Minibinder variants against calmodulin-like protein 3

The starting design was a 93-residue minibinder of four helices, modelled lying across both lobes of calmodulin-like protein 3. Every structure and binding outcome described here was computed rather than measured.

Target sequence: MADQLNEEQIAEFKEAFSLFDKDGDGTITTKELGTVMRSLGQNPTEAELQDMINEVDADGNGTIDFPEFLTMMARKMKDTDTEEELREAFRVFDKDGNGFISAAELRHVMTNLGEKLTDEEVDEMIREADTDGDGQVNYEEFVRMMTSQ

Starting binder: NKYKEKFLKNIRKILEILADDEENLVEGLSFYHKIKFFLRKSDNPEGKRWIKFYVKSIVVDFFKERGISEKKLEKFLEVMDKLVDVILEIKSQ

The predicted pose of the binder on its target:
Amino acid sequence: MADQLNEEQIAEFKEAFSLFDKDGDGTITTKELGTVMRSLGQNPTEAELQDMINEVDADGNGTIDFPEFLTMMARKMKDTDTEEELREAFRVFDKDGNGFISAAELRHVMTNLGEKLTDEEVDEMIREADTDGDGQVNYEEFVRMMTSQ
Amino acid sequence: NKYKEKFLKNIRKILEILADDEENLVEGLSFYHKIKFFLRKSDNPEGKRWIKFYVKSIVVDFFKERGISEKKLEKFLEVMDKLVDVILEIKSQ
């Protein structure tokens, strides 16, 4: 497995780590590991956290330095959170939770945002995403639109 | 893109100032990364409005949950709309 992190990722990890390195001694506590990861947008389970702690704190000293943190992040970095982020985004628009975004739901969201879109503009947004022409946007259509390049 | 980097740094600073304890700081930074993820978007013109409105929705919800006044929220959203349009290259007429 390659431990290659780009320069931008390393800088982000250093910033997050430094926020919790309160003594400035280059370490965080193992109790702070989950907090640092959540500040980076990760959502590790307790089991995952315990596995990571066991890998780096074999001596039980209760601290993690930045090189150890980088090594753990390089091994655990993955795009698995993308699916969860997209499901969460879809739920903002699919208020009924029925798996489809209607023009009525989109208008409701726009009204709550204070947006002054006409009914035609809302319908246009639906048509842009609606590949099967049923007048609604399902999750697959939403994902294509939110992630296409 | 240096406009994106400048915008994200300003959002992060605002979230850090609004945080009144460590838990709120962590929640704000997690929220910052969510915004950053969606603003990384390619130049597909069809999805840009959906991304913009999603980002706006989560910012509104986040600030309302923290009791930010309506006047401060309106001012922030005005600035945010303009910057997000530039970041996503949304053409405004």

Binder helix 1 lay beside the target's acidic N-terminal helix, pairing R12 with target E15. Helix 2 ran between the lobes, from V26 on target F20, T35 and R38 to F38 on target E85, L86 and M146. Helix 3 presented W50, F53 and Y54 to the hydrophobic face of the C-terminal lobe. Each mutant was made from the best design so far, called the parent, and compared with it.

The first mutant combined V26→A and Y54→N and ranked far worse. It could not be placed reliably on the target. Binder Y54 had rested on target A89, V92, F93 and M146, so both replacements removed nonpolar surface from the interface, and either could have been responsible.

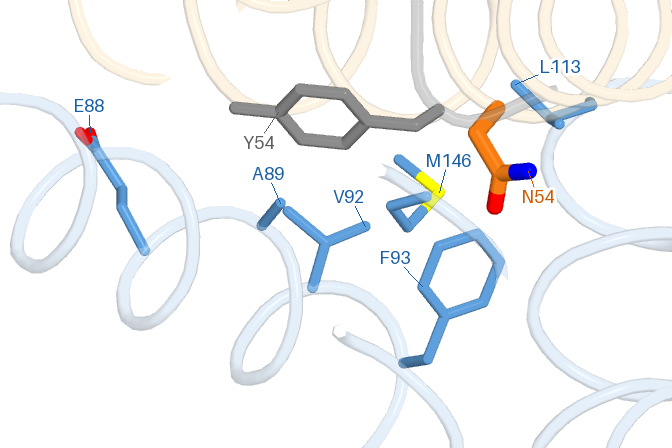
Y54→N, with the mutant laid onto the parent's pose near target A89, V92, F93 and M146; the old side chain is gray, the new one orange and target residues blue. In every panel, a dashed line is a polar contact in that particular model; the discussion ignores those that don't recur across predictions.

With H33→R in helix 2, predicted binding was essentially unchanged. Arginine still touched target L40, but exchanged the histidine's hydrogen bond to the backbone of target S39 for a salt bridge with target E12. The trade appeared even, and histidine stayed.

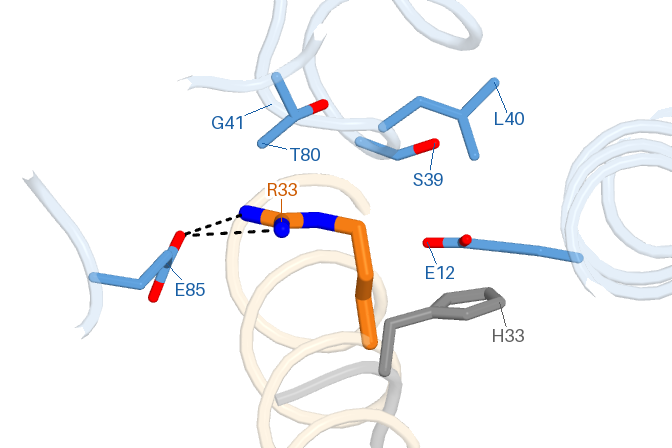
H33→R beside target E12, S39 and L40.

D43→A, in the loop after helix 2, had a strongly positive predicted effect. Aspartate had made no lasting contact, whereas alanine hydrogen-bonded through its backbone to target S148. The binder shifted, bringing K4 and F7 onto target E8, while K34 lost target E88 and F38 lost target M146. Removing a negative charge near an acidic target may have favored this arrangement. This mutant became the parent.

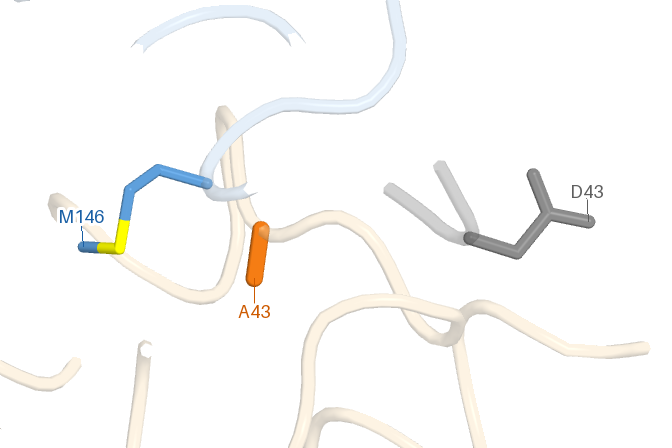
D43→A near target M146, with the old binder laid onto the new pose.

The neighboring replacement S42→V ranked worse. Valine kept the backbone hydrogen bond with target S148 but lost serine's contact with target T147, and binder N44 no longer bonded to the backbone of target R144. A branched side chain may fit poorly at this helix end.

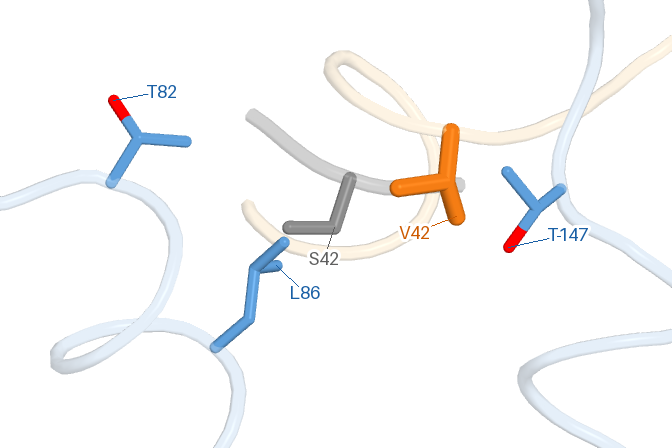
S42→V among target T82, L86 and T147.

Y54→W sharply reduced predicted binding. Tyrosine had fitted against target A89, F93 and M146, while the tryptophan mutant had no dependable binding position. The larger ring system probably exceeded the room available.

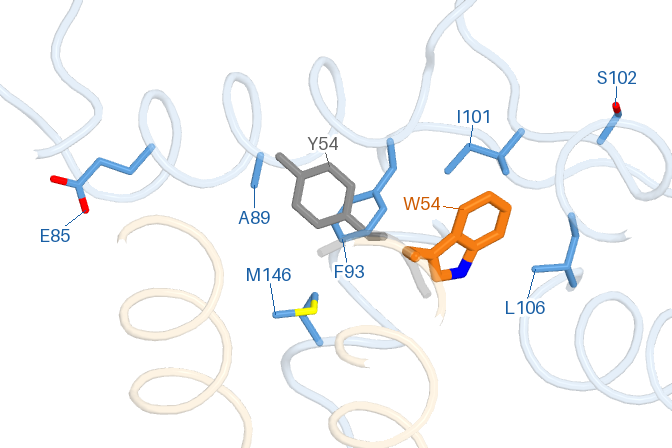
Y54→W with target A89, F93 and M146.

For R49→K in helix 3, the predicted effect was strongly negative. Arginine had formed salt bridges with target E124 and E128 and leaned on M125, but lysine held no steady contact. Since the charge was the same, arginine's reach and broad hydrogen-bonding tip likely mattered.

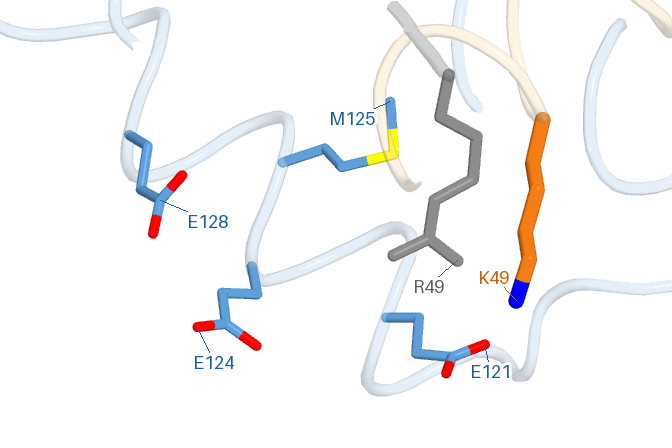
R49→K near target E124, M125 and E128.

A mutant carrying L15→M and W50→S ranked far worse. Binder W50 had filled a pocket including target I101, L106, M125, F142 and M145, and hydrogen-bonded to the M125 backbone. Serine kept none of this, binder position 15 lost target L19, and the pose moved. Emptying the pocket was the likelier cause, though neither replacement was tested alone.

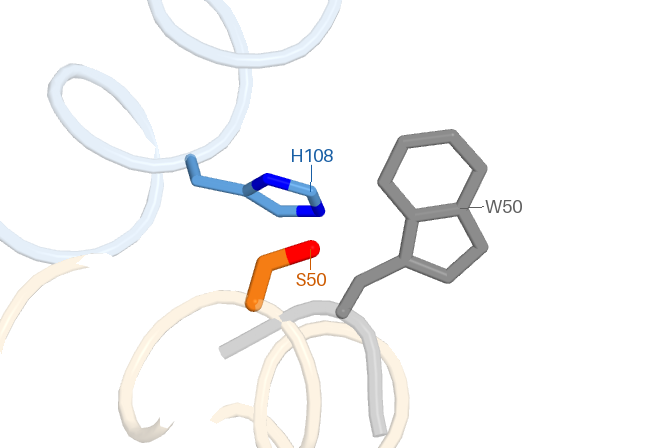
W50→S near target H108, with the old binder laid onto the new pose.

Predicted binding was greatly reduced by A43→M together with K91→N in helix 4. Methionine touched target M146 in place of alanine's backbone bond to S148, and binder S42 and N44 lost their packing against target T147 and M146, respectively. Binder K91 had only grazed target S148, and asparagine made no stable contact. Either a disturbed loop or the lost positive charge could have contributed.

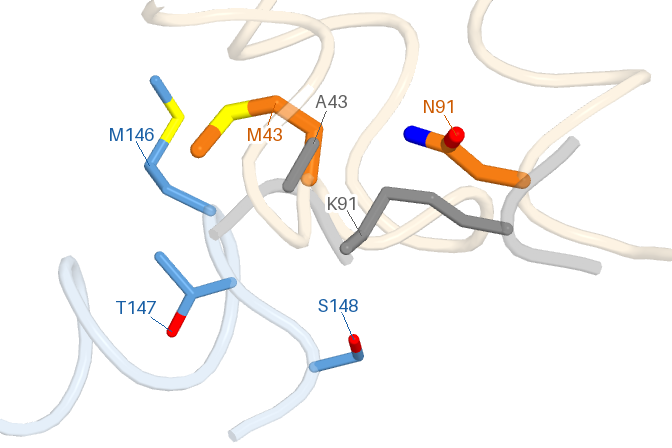
A43→M and K91→N with target M146, T147 and S148.

Pairing R12→N with W50→I had a large negative predicted effect. Asparagine only brushed target E15, where arginine had made a salt bridge. Isoleucine reached target M125 and M145 but not the rest of the pocket, and the binder shifted. A smaller hydrophobic residue seemed a poor substitute for tryptophan, although the lost salt bridge may share the blame.

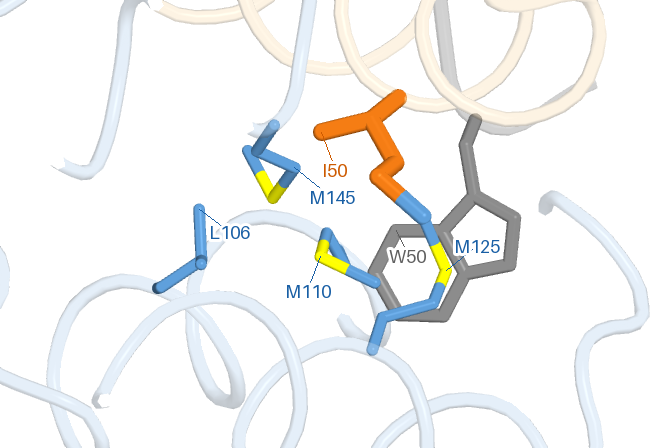
W50→I near target L106, M125 and M145, with the old binder laid onto the new pose.

With F37→R and F53→L, predicted binding improved. Binder F37 had hardly met target T80, whereas arginine hydrogen-bonded to the backbone of target L40 and G41. At binder position 53, leucine kept target M110 and exchanged E115, L117 and M125 for F93 and L113, a more uniformly nonpolar setting. Binder K41 also gained a salt bridge with target D79. Either replacement might explain the gain, and both passed into the new parent.

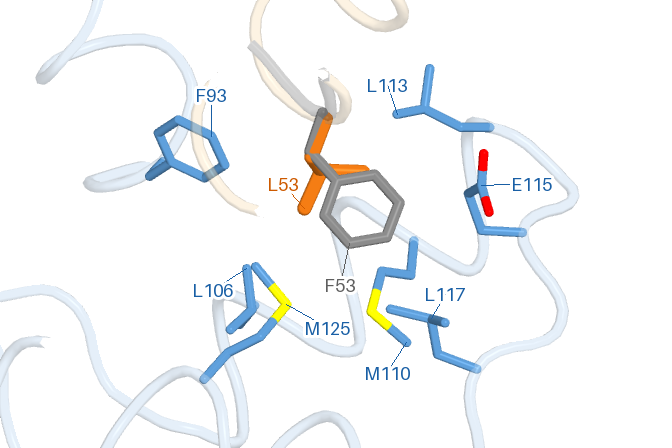
F53→L among target F93, M110, L113 and M125.

R40→K in helix 2 ranked about level with that parent and was not kept. Both side chains formed a salt bridge with target E8, suggesting that either positive residue would serve here.

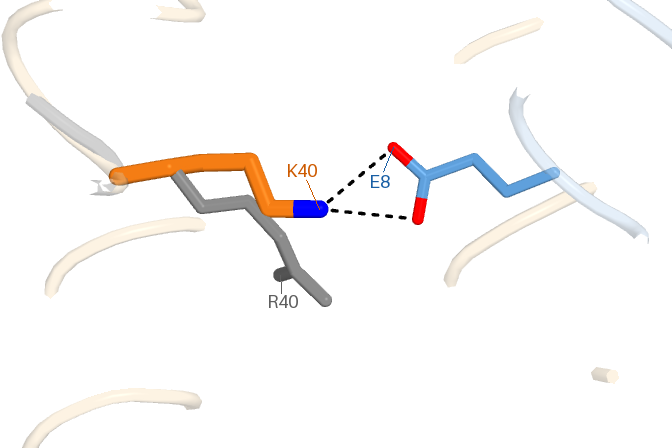
R40→K beside target E8.

The S42→Y mutant ranked far worse. Tyrosine retained serine's contacts with target T82, T147 and S148 and added packing against T82 and E85. However, binder F38 lost target T80, and binder K41 lost target D79. As with valine, extra bulk here seemed to cost the neighbors their contacts.

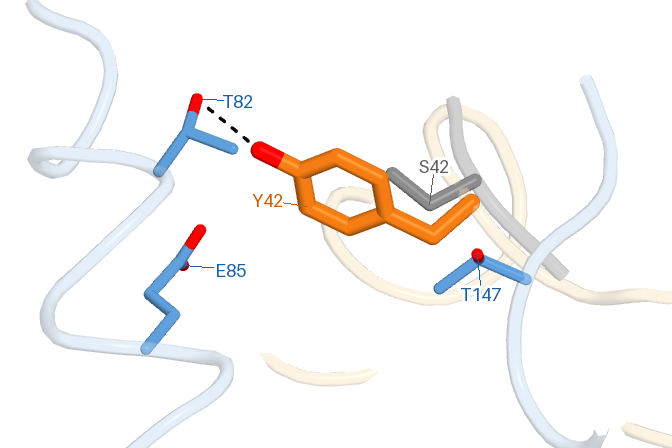
S42→Y with target T82, E85 and T147.

The predicted effect of G47→F in the loop plus S57→M in helix 3 was negative. Phenylalanine lay against target E128 and M145, where glycine had just skimmed M145. Methionine reached target V92, F93 and V109 instead of serine's partner, L113. Meanwhile binder N44 lost contacts with target M145 and M146, and binder L53 lost L113, so the larger residues may have crowded existing interactions.

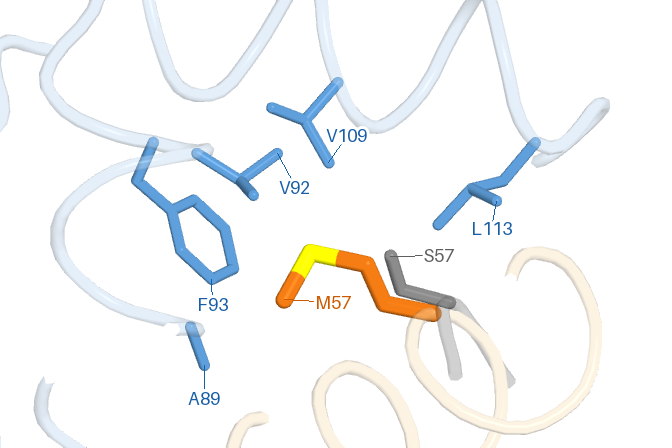
S57→M near target V92, F93, V109 and L113.

L8→Q in helix 1 reduced predicted binding. Leucine had spanned target A11, E12 and E15, but glutamine kept only E15, and binder K4 and I11 lost contacts with the same target helix. Leucine probably suited the nonpolar patch formed by alanine and the glutamates' carbon stems.

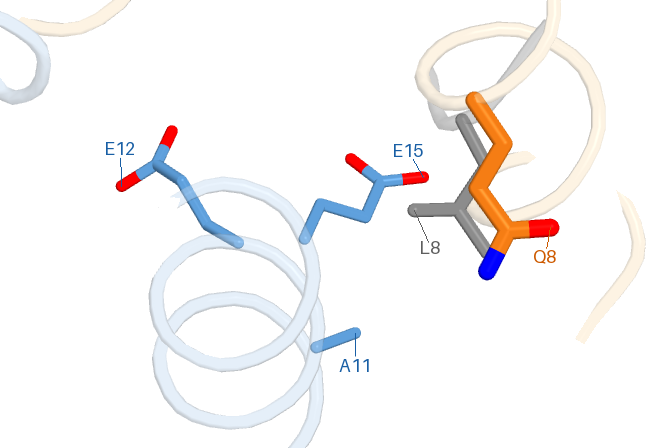
L8→Q facing target A11, E12 and E15.

Combining E22→D and S30→F in helix 2 gave a mutant that ranked far worse. Aspartate rested on target T35, which glutamate had scarcely reached. Phenylalanine gave up serine's hydrogen bonds to the backbone of target R38 and S39 for packing against L40, M73, K76 and M77. Binder K4 and L8 also lost contacts. The new packing may not have repaid these losses, but the replacements were not separated.

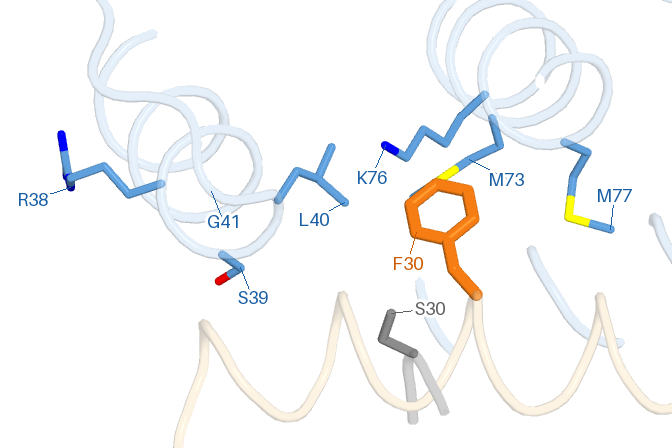
S30→F with target R38, S39, L40, M73 and M77.

The best design overall carried F37→R, D43→A and F53→L. It ranked far better than the start, and its interface was predicted with confidence.

Final binder: NKYKEKFLKNIRKILEILADDEENLVEGLSFYHKIKRFLRKSANPEGKRWIKLYVKSIVVDFFKERGISEKKLEKFLEVMDKLVDVILEIKSQ

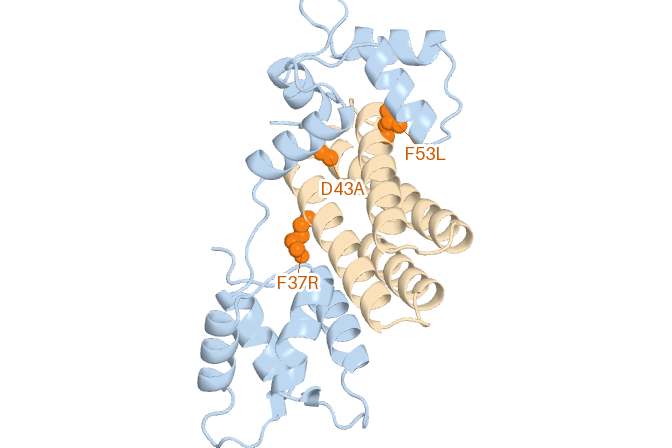
The whole final complex, with the target pale blue, the binder pale orange and the side chains from F37→R, D43→A and F53→L as orange spheres.

The predictions favor a binder that anchors helix 3 in the target's C-terminal lobe, with tryptophan at 50, tyrosine at 54 and arginine at 49. Toward the N-terminal lobe they favor leucine at binder position 8, and the best model placed positive residues at 12, 36 and 40 opposite target glutamates, with serine at 30 bonding to target backbone. Arginine at 37 and leucine at 53 were favored as a pair. Beside the target's C-terminal tail, the preference was for small, uncharged binder residues: serine at 42 and alanine at 43. The predictions argue against aspartate at 43, added bulk in and around that loop, a smaller residue at 50 and a larger ring at 54.